# Antibody Fv binders to a bacterial MoaD/ThiS family protein

Target, a bacterial MoaD/ThiS family protein: MKVKVKFFATFRELFGGEAKEVELGSGSNIQDLLNLLCDSRQRRQEIFDRSGKLRPYIKILKNGRDIKFLEGVRIELEGEPIQFLGGIHAKLADGDMVAIFPPVGGG

Starting Fv (chains H: and L:, numbered sequentially; unprefixed residues are the target's): VH: EVQLQESGPSLVKPSQTLSLTCSVTGDSISSGDLSWIRKFPGNKLEYMGYIFANGYTKYHPSLKSRISITRDTSKNQYYLQLNSVTTEDTATYYCASDIGEVWGAGTTVTVSS VL: DIVLTQSPATLSVTPGDSVSLSCRASQSVNNYLHWYQQKSHESPRLLIKYATTRESGIPSRFSGSGSGTDFTLSINSVETEDFGMYFCQQDHSLEPTFGGGTKLEIK

Backbone model:
Amino acid sequence: MKVKVKFFATFRELFGGEAKEVELGSGSNIQDLLNLLCDSRQRRQEIFDRSGKLRPYIKILKNGRDIKFLEGVRIELEGEPIQFLGGIHAKLADGDMVAIFPPVGGG
Amino acid sequence: EVQLQESGPSLVKPSQTLSLTCSVTGDSISSGDLSWIRKFPGNKLEYMGYIFANGYTKYHPSLKSRISITRDTSKNQYYLQLNSVTTEDTATYYCASDIGEVWGAGTTVTVSS
Amino acid sequence: DIVLTQSPATLSVTPGDSVSLSCRASQSVNNYLHWYQQKSHESPRLLIKYATTRESGIPSRFSGSGSGTDFTLSINSVETEDFGMYFCQQDHSLEPTFGGGTKLEIK
Repeated sequence: MKVKVKFFATFRELFGGEAKEVELGSGSNIQDLLNLLCDSRQRRQEIFDRSGKLRPYIKILKNGRDIKFLEGVRIELEGEPIQFLGGIHAKLADGDMVAIFPPVGGG
Repeated sequence: EVQLQESGPSLVKPSQTLSLTCSVTGDSISSGDLSWIRKFPGNKLEYMGYIFANGYTKYHPSLKSRISITRDTSKNQYYLQLNSVTTEDTATYYCASDIGEVWGAGTTVTVSS
Repeated sequence: DIVLTQSPATLSVTPGDSVSLSCRASQSVNNYLHWYQQKSHESPRLLIKYATTRESGIPSRFSGSGSGTDFTLSINSVETEDFGMYFCQQDHSLEPTFGGGTKLEIK
């Protein structure tokens, strides 16, 4: 399947342009896309922390909707901590458009 | 203090699969990557590939069709498989943390009939 | 594939000499260039990371300079323990690559 990726602000320079078409295997998700895009140490360090998690305040839209509101799982157990599984596992389909924004105000 | 140690066979026959294990002891690796590097006779180093903390792997293009790097985080172990070996795969094999802050002692593998 | 060309291939010196080892990249690697030492029968040891930053525990007689495509490892007042192989390595691109090495040997 093919997805279109748009890069904004400093990510345009980091990824070498404003847009890219990326070919992915069937059943791929946002994490699979990010892994494929991050093909250098510089790109990996800007997108992921050392544990391999998405850095805070990076914003990702799938077809105009923030992925944190897509396919996210909220787990609430009586007497247990609430756990939120983020939308980085949101599935992609052929022709999807993904927009990726860097943190505002940096850390 | 992190320590890395390679283990596996010292002799493999042509066309077989080379399988090596990198065992991590002491502190955890602080960086995101675990790499496999080999040194050929003649002191030439080749970066074979890495596995990132999220499980993503990247391989040298010349090895892409026959290499696999995997891990078992519960055992603190990383694995190298190299399929269809030839005598040109004779080398000393190392695992290394991220940018090589720590290297294993190395293990010499001879590919010979 | 980013090719790193190290020169000279062999450098013969007397202890106390100061030397410079060259590494040239076929395209820019920004500062994602690292230097390693490997003595006979030992594993490689990281000396300089990110072109200029000395790794902890490395003697101050080692220093790195350069960026982009042209990099230098300098050793002020070579000691007998410094003889061996020196490699540069880049991890800016998809696949990291090593230079061919410089052998530092006693004259």

All structures and binding outcomes here came from prediction, and none was measured.

## CDR-L3 and the contact with Asn35

The first mutant combined H:Ser31→Asn, L:His92→Arg and L:Pro96→Ser. It was a better predicted binder and became the parent sequence. In CDR-H1, H:Asn31 rested against Arg50, which serine had only grazed. In CDR-L3, L:Arg92 turned a marginal contact into a backbone hydrogen bond with Arg41, while L:96 stayed out of contact. L:Leu94 also settled against Arg41 and Arg44, and H:Tyr50 lost its hydrogen bond to Arg44. No single replacement could be credited.

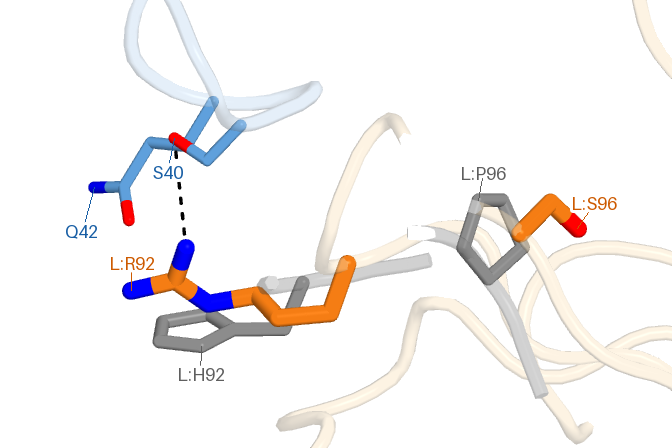
L:His92→Arg and L:Pro96→Ser with Ser40 and Gln42, showing old side chains in gray, new ones in orange and target residues in blue. Here and below, any dashes link polar atoms that lie close in one sampled model; a bond that most other predictions lack is treated as absent in the text.

With H:Tyr56→Leu and L:Asp91→Tyr, the modelled interface deteriorated sharply, and the Fv could not be placed reliably. H:Tyr56 in CDR-H2 had lain against Asn35, and L:Asp91 had formed a salt bridge with Arg41. Trading that negative charge for a bulky neutral ring was a plausible cause, though it was not tested separately.

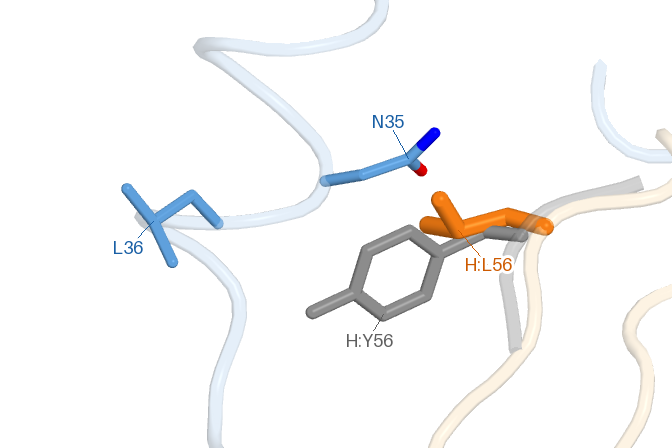
H:Tyr56→Leu overlaid on the parent's pose, with Asn35 and Leu36.

H:Tyr56→Val alone gave a poorer predicted binder. Valine still touched Asn35, but L:Leu94 lost its backbone hydrogen bond to Asp39, while H:Tyr50 regained its bond to Arg44. Tyrosine's broad ring may have seated the Fv better against this helix.

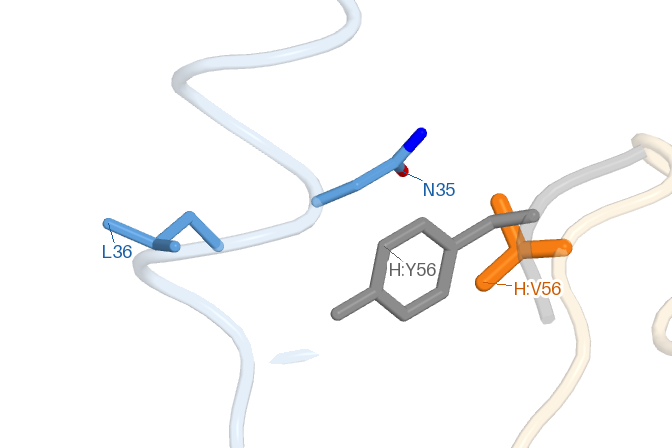
H:Tyr56→Val with Asn35 and Leu36.

The modelled interface deteriorated with H:Tyr56→His, L:Tyr32→Leu and L:Leu94→Pro. Histidine kept the Asn35 contact. In CDR-L1, leucine retained Gln42 but gave up tyrosine's contact with Arg41 and hydrogen bond to Gln45. L:Pro94 touched only Asp39, whereas leucine had also reached Ser40, Arg41 and Arg44. The backbone bond to Asp39 vanished too, consistent with proline's lack of an amide hydrogen.

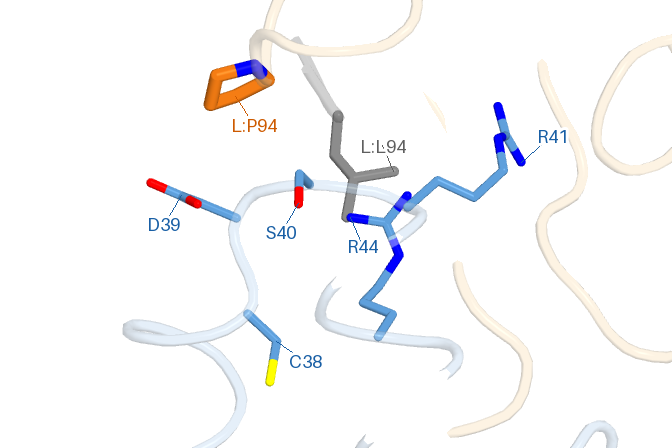
L:Leu94→Pro with Cys38, Asp39, Ser40, Arg41 and Arg44.

## Around Arg41, Arg44 and Arg50

H:Asp33→Tyr with H:Tyr50→Pro made a far poorer predicted binder, with no dependable binding position. H:Asp33 had formed salt bridges with Arg41 and Arg44, while H:Tyr50 had only brushed Arg44. Crowding the arginines with a ring, or distorting the strand at H:50 with proline, could each have been responsible.

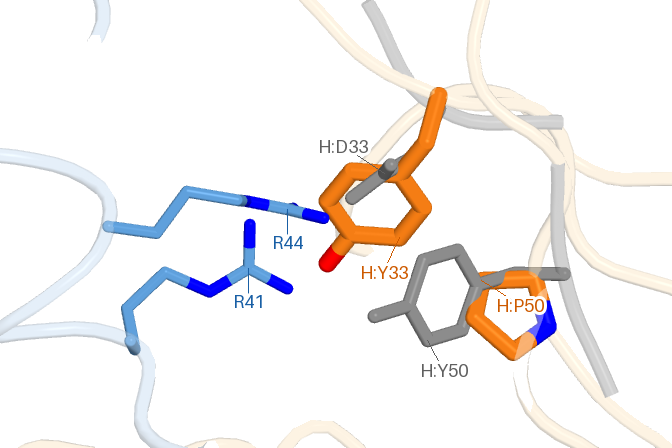
H:Asp33→Tyr and H:Tyr50→Pro overlaid on the parent's pose, with Arg41 and Arg44.

A mutant carrying H:Ser30→Thr, L:Arg92→His and L:Ser93→Thr was a poorer predicted binder. H:Thr30 remained peripheral, L:His92 kept the backbone bond to Arg41, and L:Thr93 lost serine's faint contact with Asp39. The clearer losses lay elsewhere: H:Gly32 no longer bonded to the backbone of Arg50, and H:Phe52 left Phe48 and Gly52.

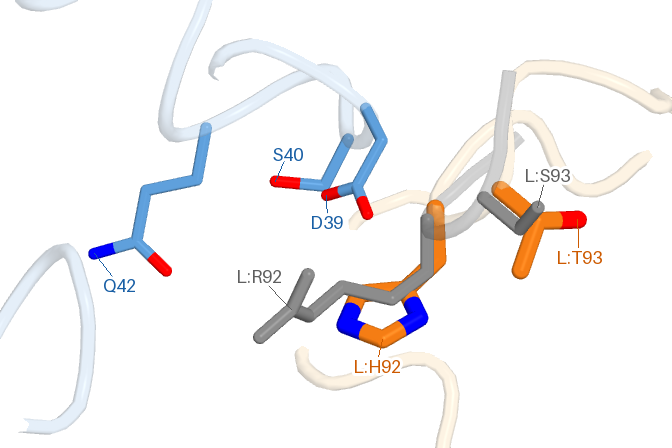
L:Arg92→His and L:Ser93→Thr with Asp39, Ser40 and Gln42.

Under H:Gly32→Ala and L:Arg92→Met, the modelled interface deteriorated. Alanine lost glycine's backbone bond to Arg50, and methionine lost the one to Arg41, merely skimming Asp39 and Ser40. The salt bridge from H:Asp33 to Arg44 also broke, and H:Phe52 again came away from Phe48 and Gly52.

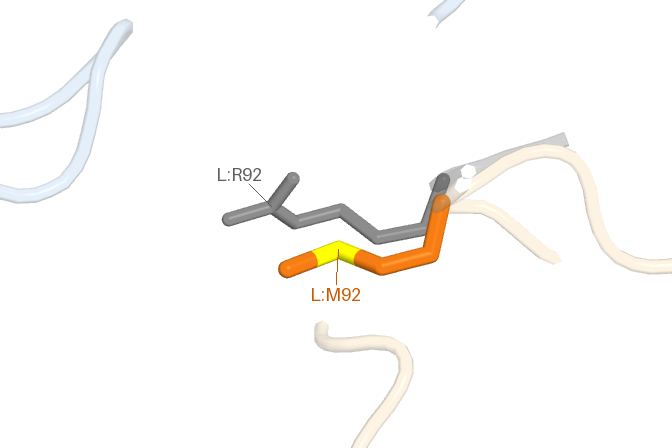
L:Arg92→Met with the parent Fv overlaid on the new pose, and no target residue near enough to draw.

The single replacement H:Asp98→Tyr gave a far poorer predicted binder that lacked a trustworthy pose. This CDR-H3 aspartate had paired with Arg41 and Arg50. A large neutral ring could make neither salt bridge, which suggested that the site needed a compact, acidic side chain.

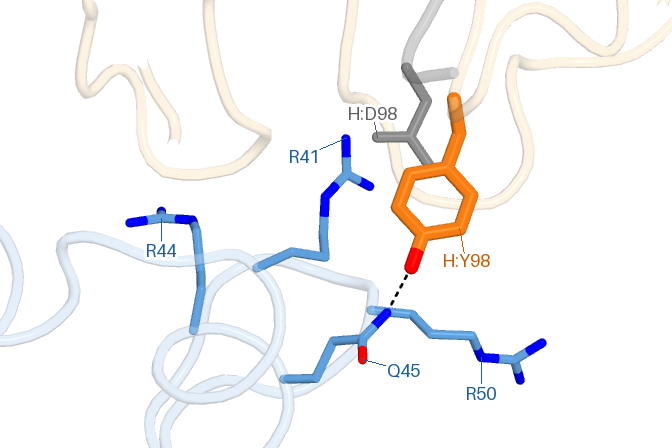
H:Asp98→Tyr with Arg41, Arg44, Gln45 and Arg50.

H:Gly32→Gln was a poorer predicted binder than the parent sequence. Although L:Tyr50 gained a hydrogen bond to Gln45, the heavy chain lost the same contacts with Arg50, Arg44, Phe48 and Gly52 as in the alanine mutant. Since a small and a long side chain behaved alike, the loop probably depended on glycine's minimal size or backbone freedom to approach Arg50.

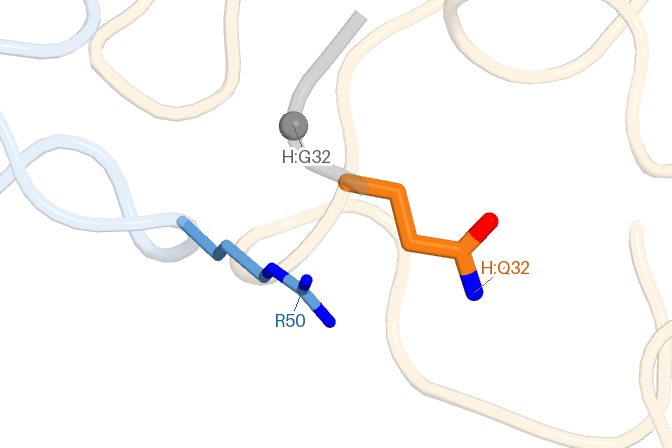
H:Gly32→Gln with Arg50.

## The Asp39 loop and CDR-H1

With L:Ser93→Ile, the modelled interface improved, and this mutant became the parent sequence. Isoleucine only grazed Asp39, just as serine had, so the contacts did not explain the gain.

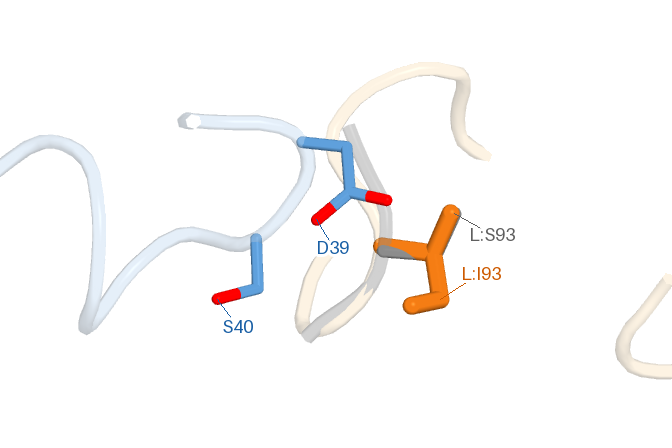
L:Ser93→Ile with Asp39 and Ser40.

H:Asp98→Thr together with L:Leu94→Asn produced a far poorer predicted binder, whose placement was uncertain. Threonine removed the charge that had paired with Arg41 and Arg50, and asparagine put a polar group where leucine had nestled among Asp39, Ser40, Arg41 and Arg44. The result fitted a need for charge at H:98, although either replacement could have contributed.

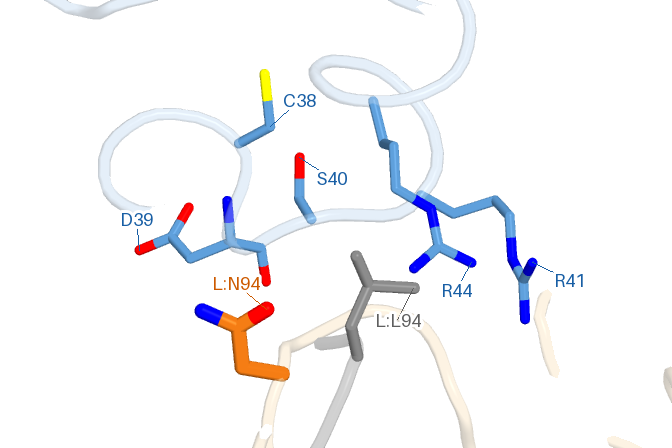
L:Leu94→Asn overlaid on the parent's pose, with Cys38, Asp39, Ser40, Arg41 and Arg44.

H:Asp33→Gln and H:Leu34→Trp yielded a better predicted binder, and both passed into the parent sequence. Glutamine held Arg44 through a hydrogen bond in place of aspartate's salt bridge, so a charge at H:33 appeared dispensable. Neither residue at H:34 made steady contact, making any effect of tryptophan probably indirect. Arg50 switched its salt bridge from H:Asp98 to H:Asp27, and H:Asn31 extended its contact to Ser51.

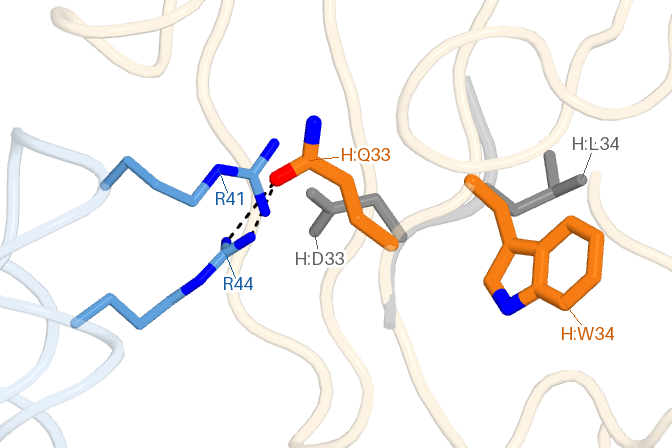
H:Asp33→Gln and H:Leu34→Trp with Arg41 and Arg44.

When the reversion H:Gln33→Asp was combined with L:Arg92→Tyr, the modelled interface deteriorated greatly. Aspartate paired with Arg41 instead of bonding to Arg44, and tyrosine lost the backbone bond to Arg41. H:Gly32 lost its bond to Arg50, and H:Asn31 traded its close fit against Arg50 and Ser51 for a backbone hydrogen bond to Arg50. An added salt bridge evidently did not offset these changes.

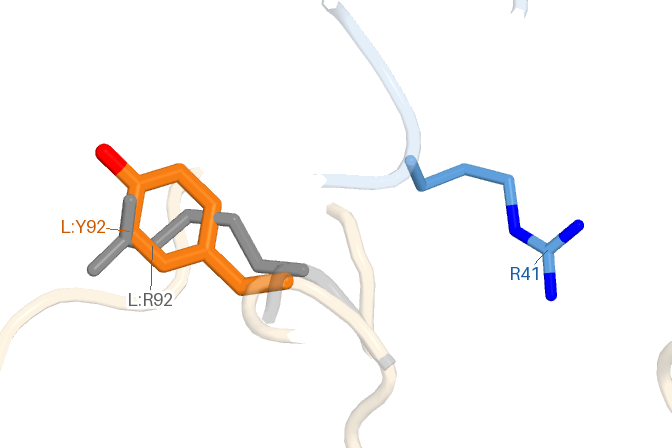
L:Arg92→Tyr with Arg41.

The mutant with H:Asp27→Ser, H:Tyr50→Asn and L:Leu94→Ile was a far poorer predicted binder, and no credible pose emerged. It removed the acid paired with Arg50, shrank a residue at the edge of Arg44, and changed the branching of the side chain beside the Asp39 loop. Their separate effects were unresolved.

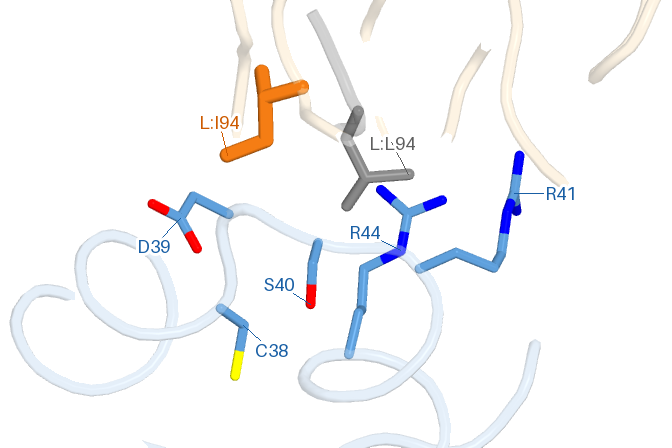
L:Leu94→Ile overlaid on the parent's pose, with Cys38, Asp39, Ser40, Arg41 and Arg44.

With H:Tyr56→Trp and L:Leu94→Gly, the modelled interface deteriorated severely. Tryptophan reached Leu36 as well as Asn35, but glycine only skimmed Asp39 and Ser40, losing leucine's backbone bond and its contacts with Arg41 and Arg44. L:Arg92 also lost its bond to Arg41. The weakened hold of CDR-L3 probably outweighed the wider aromatic contact.

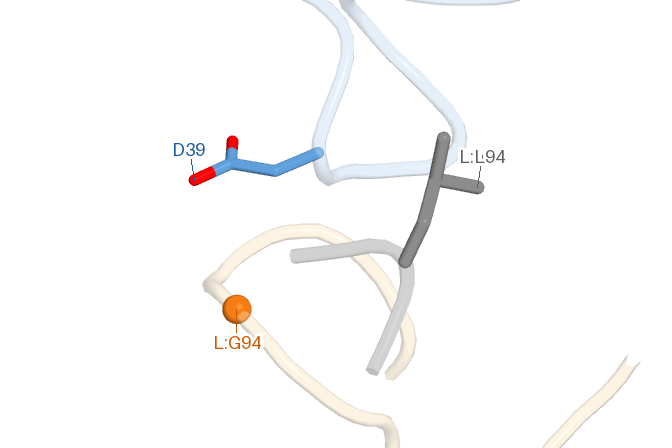
L:Leu94→Gly beside Asp39, with the parent Fv overlaid on the new pose.

## The whole interface

The best design carried H:Ser31→Asn, H:Asp33→Gln, H:Leu34→Trp, L:His92→Arg, L:Ser93→Ile and L:Pro96→Ser. It was a far better predicted binder than the starting Fv, with a confidently modelled interface.

Final Fv: VH: EVQLQESGPSLVKPSQTLSLTCSVTGDSISNGQWSWIRKFPGNKLEYMGYIFANGYTKYHPSLKSRISITRDTSKNQYYLQLNSVTTEDTATYYCASDIGEVWGAGTTVTVSS VL: DIVLTQSPATLSVTPGDSVSLSCRASQSVNNYLHWYQQKSHESPRLLIKYATTRESGIPSRFSGSGSGTDFTLSINSVETEDFGMYFCQQDRILESTFGGGTKLEIK

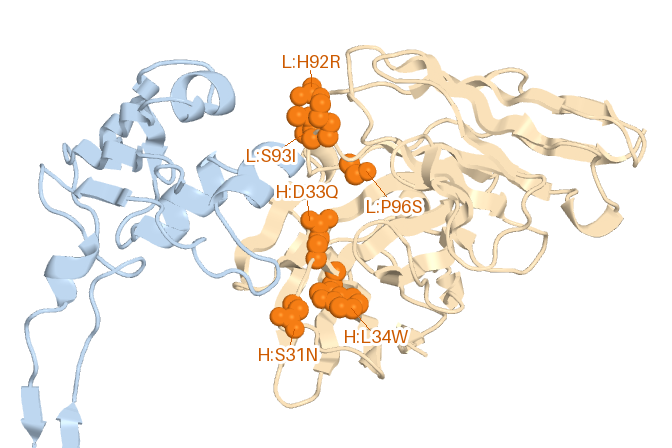
The final complex, with the target in pale blue, the Fv in pale orange and side chains changed from the start as orange spheres.

The predictions favored acidic partners for the target's arginines: H:Asp98 and L:Asp91 at Arg41, and H:Asp27 at Arg50. Every mutant lacking one of these lost a reliable pose, although only H:98 was changed alone. At Arg44, a neutral hydrogen-bonding glutamine at H:33 served well in the presence of H:Trp34.

They also favored close backbone approaches, with H:Gly32 bonded to Arg50, L:Arg92 to Arg41 and L:Leu94 to Asp39. That leucine's nonpolar side chain lay against both Arg41 and Arg44, and its neighbour L:93 did better as isoleucine than as serine. Aromatic rings supplied further contact, with H:Phe52 against Arg44, Phe48 and Gly52, H:Tyr56 against Asn35, and L:Tyr32 against Arg41. H:Asn31 covered Arg50 and Ser51, and H:Asn54 hydrogen-bonded to Asn35.

The predictions argued against neutralizing the acids at Arg41, adding a side chain at H:32, or shrinking H:Tyr56. Replacing L:Arg92, L:Leu94 or H:Tyr50 also looked unfavorable, though that evidence came only from combined replacements.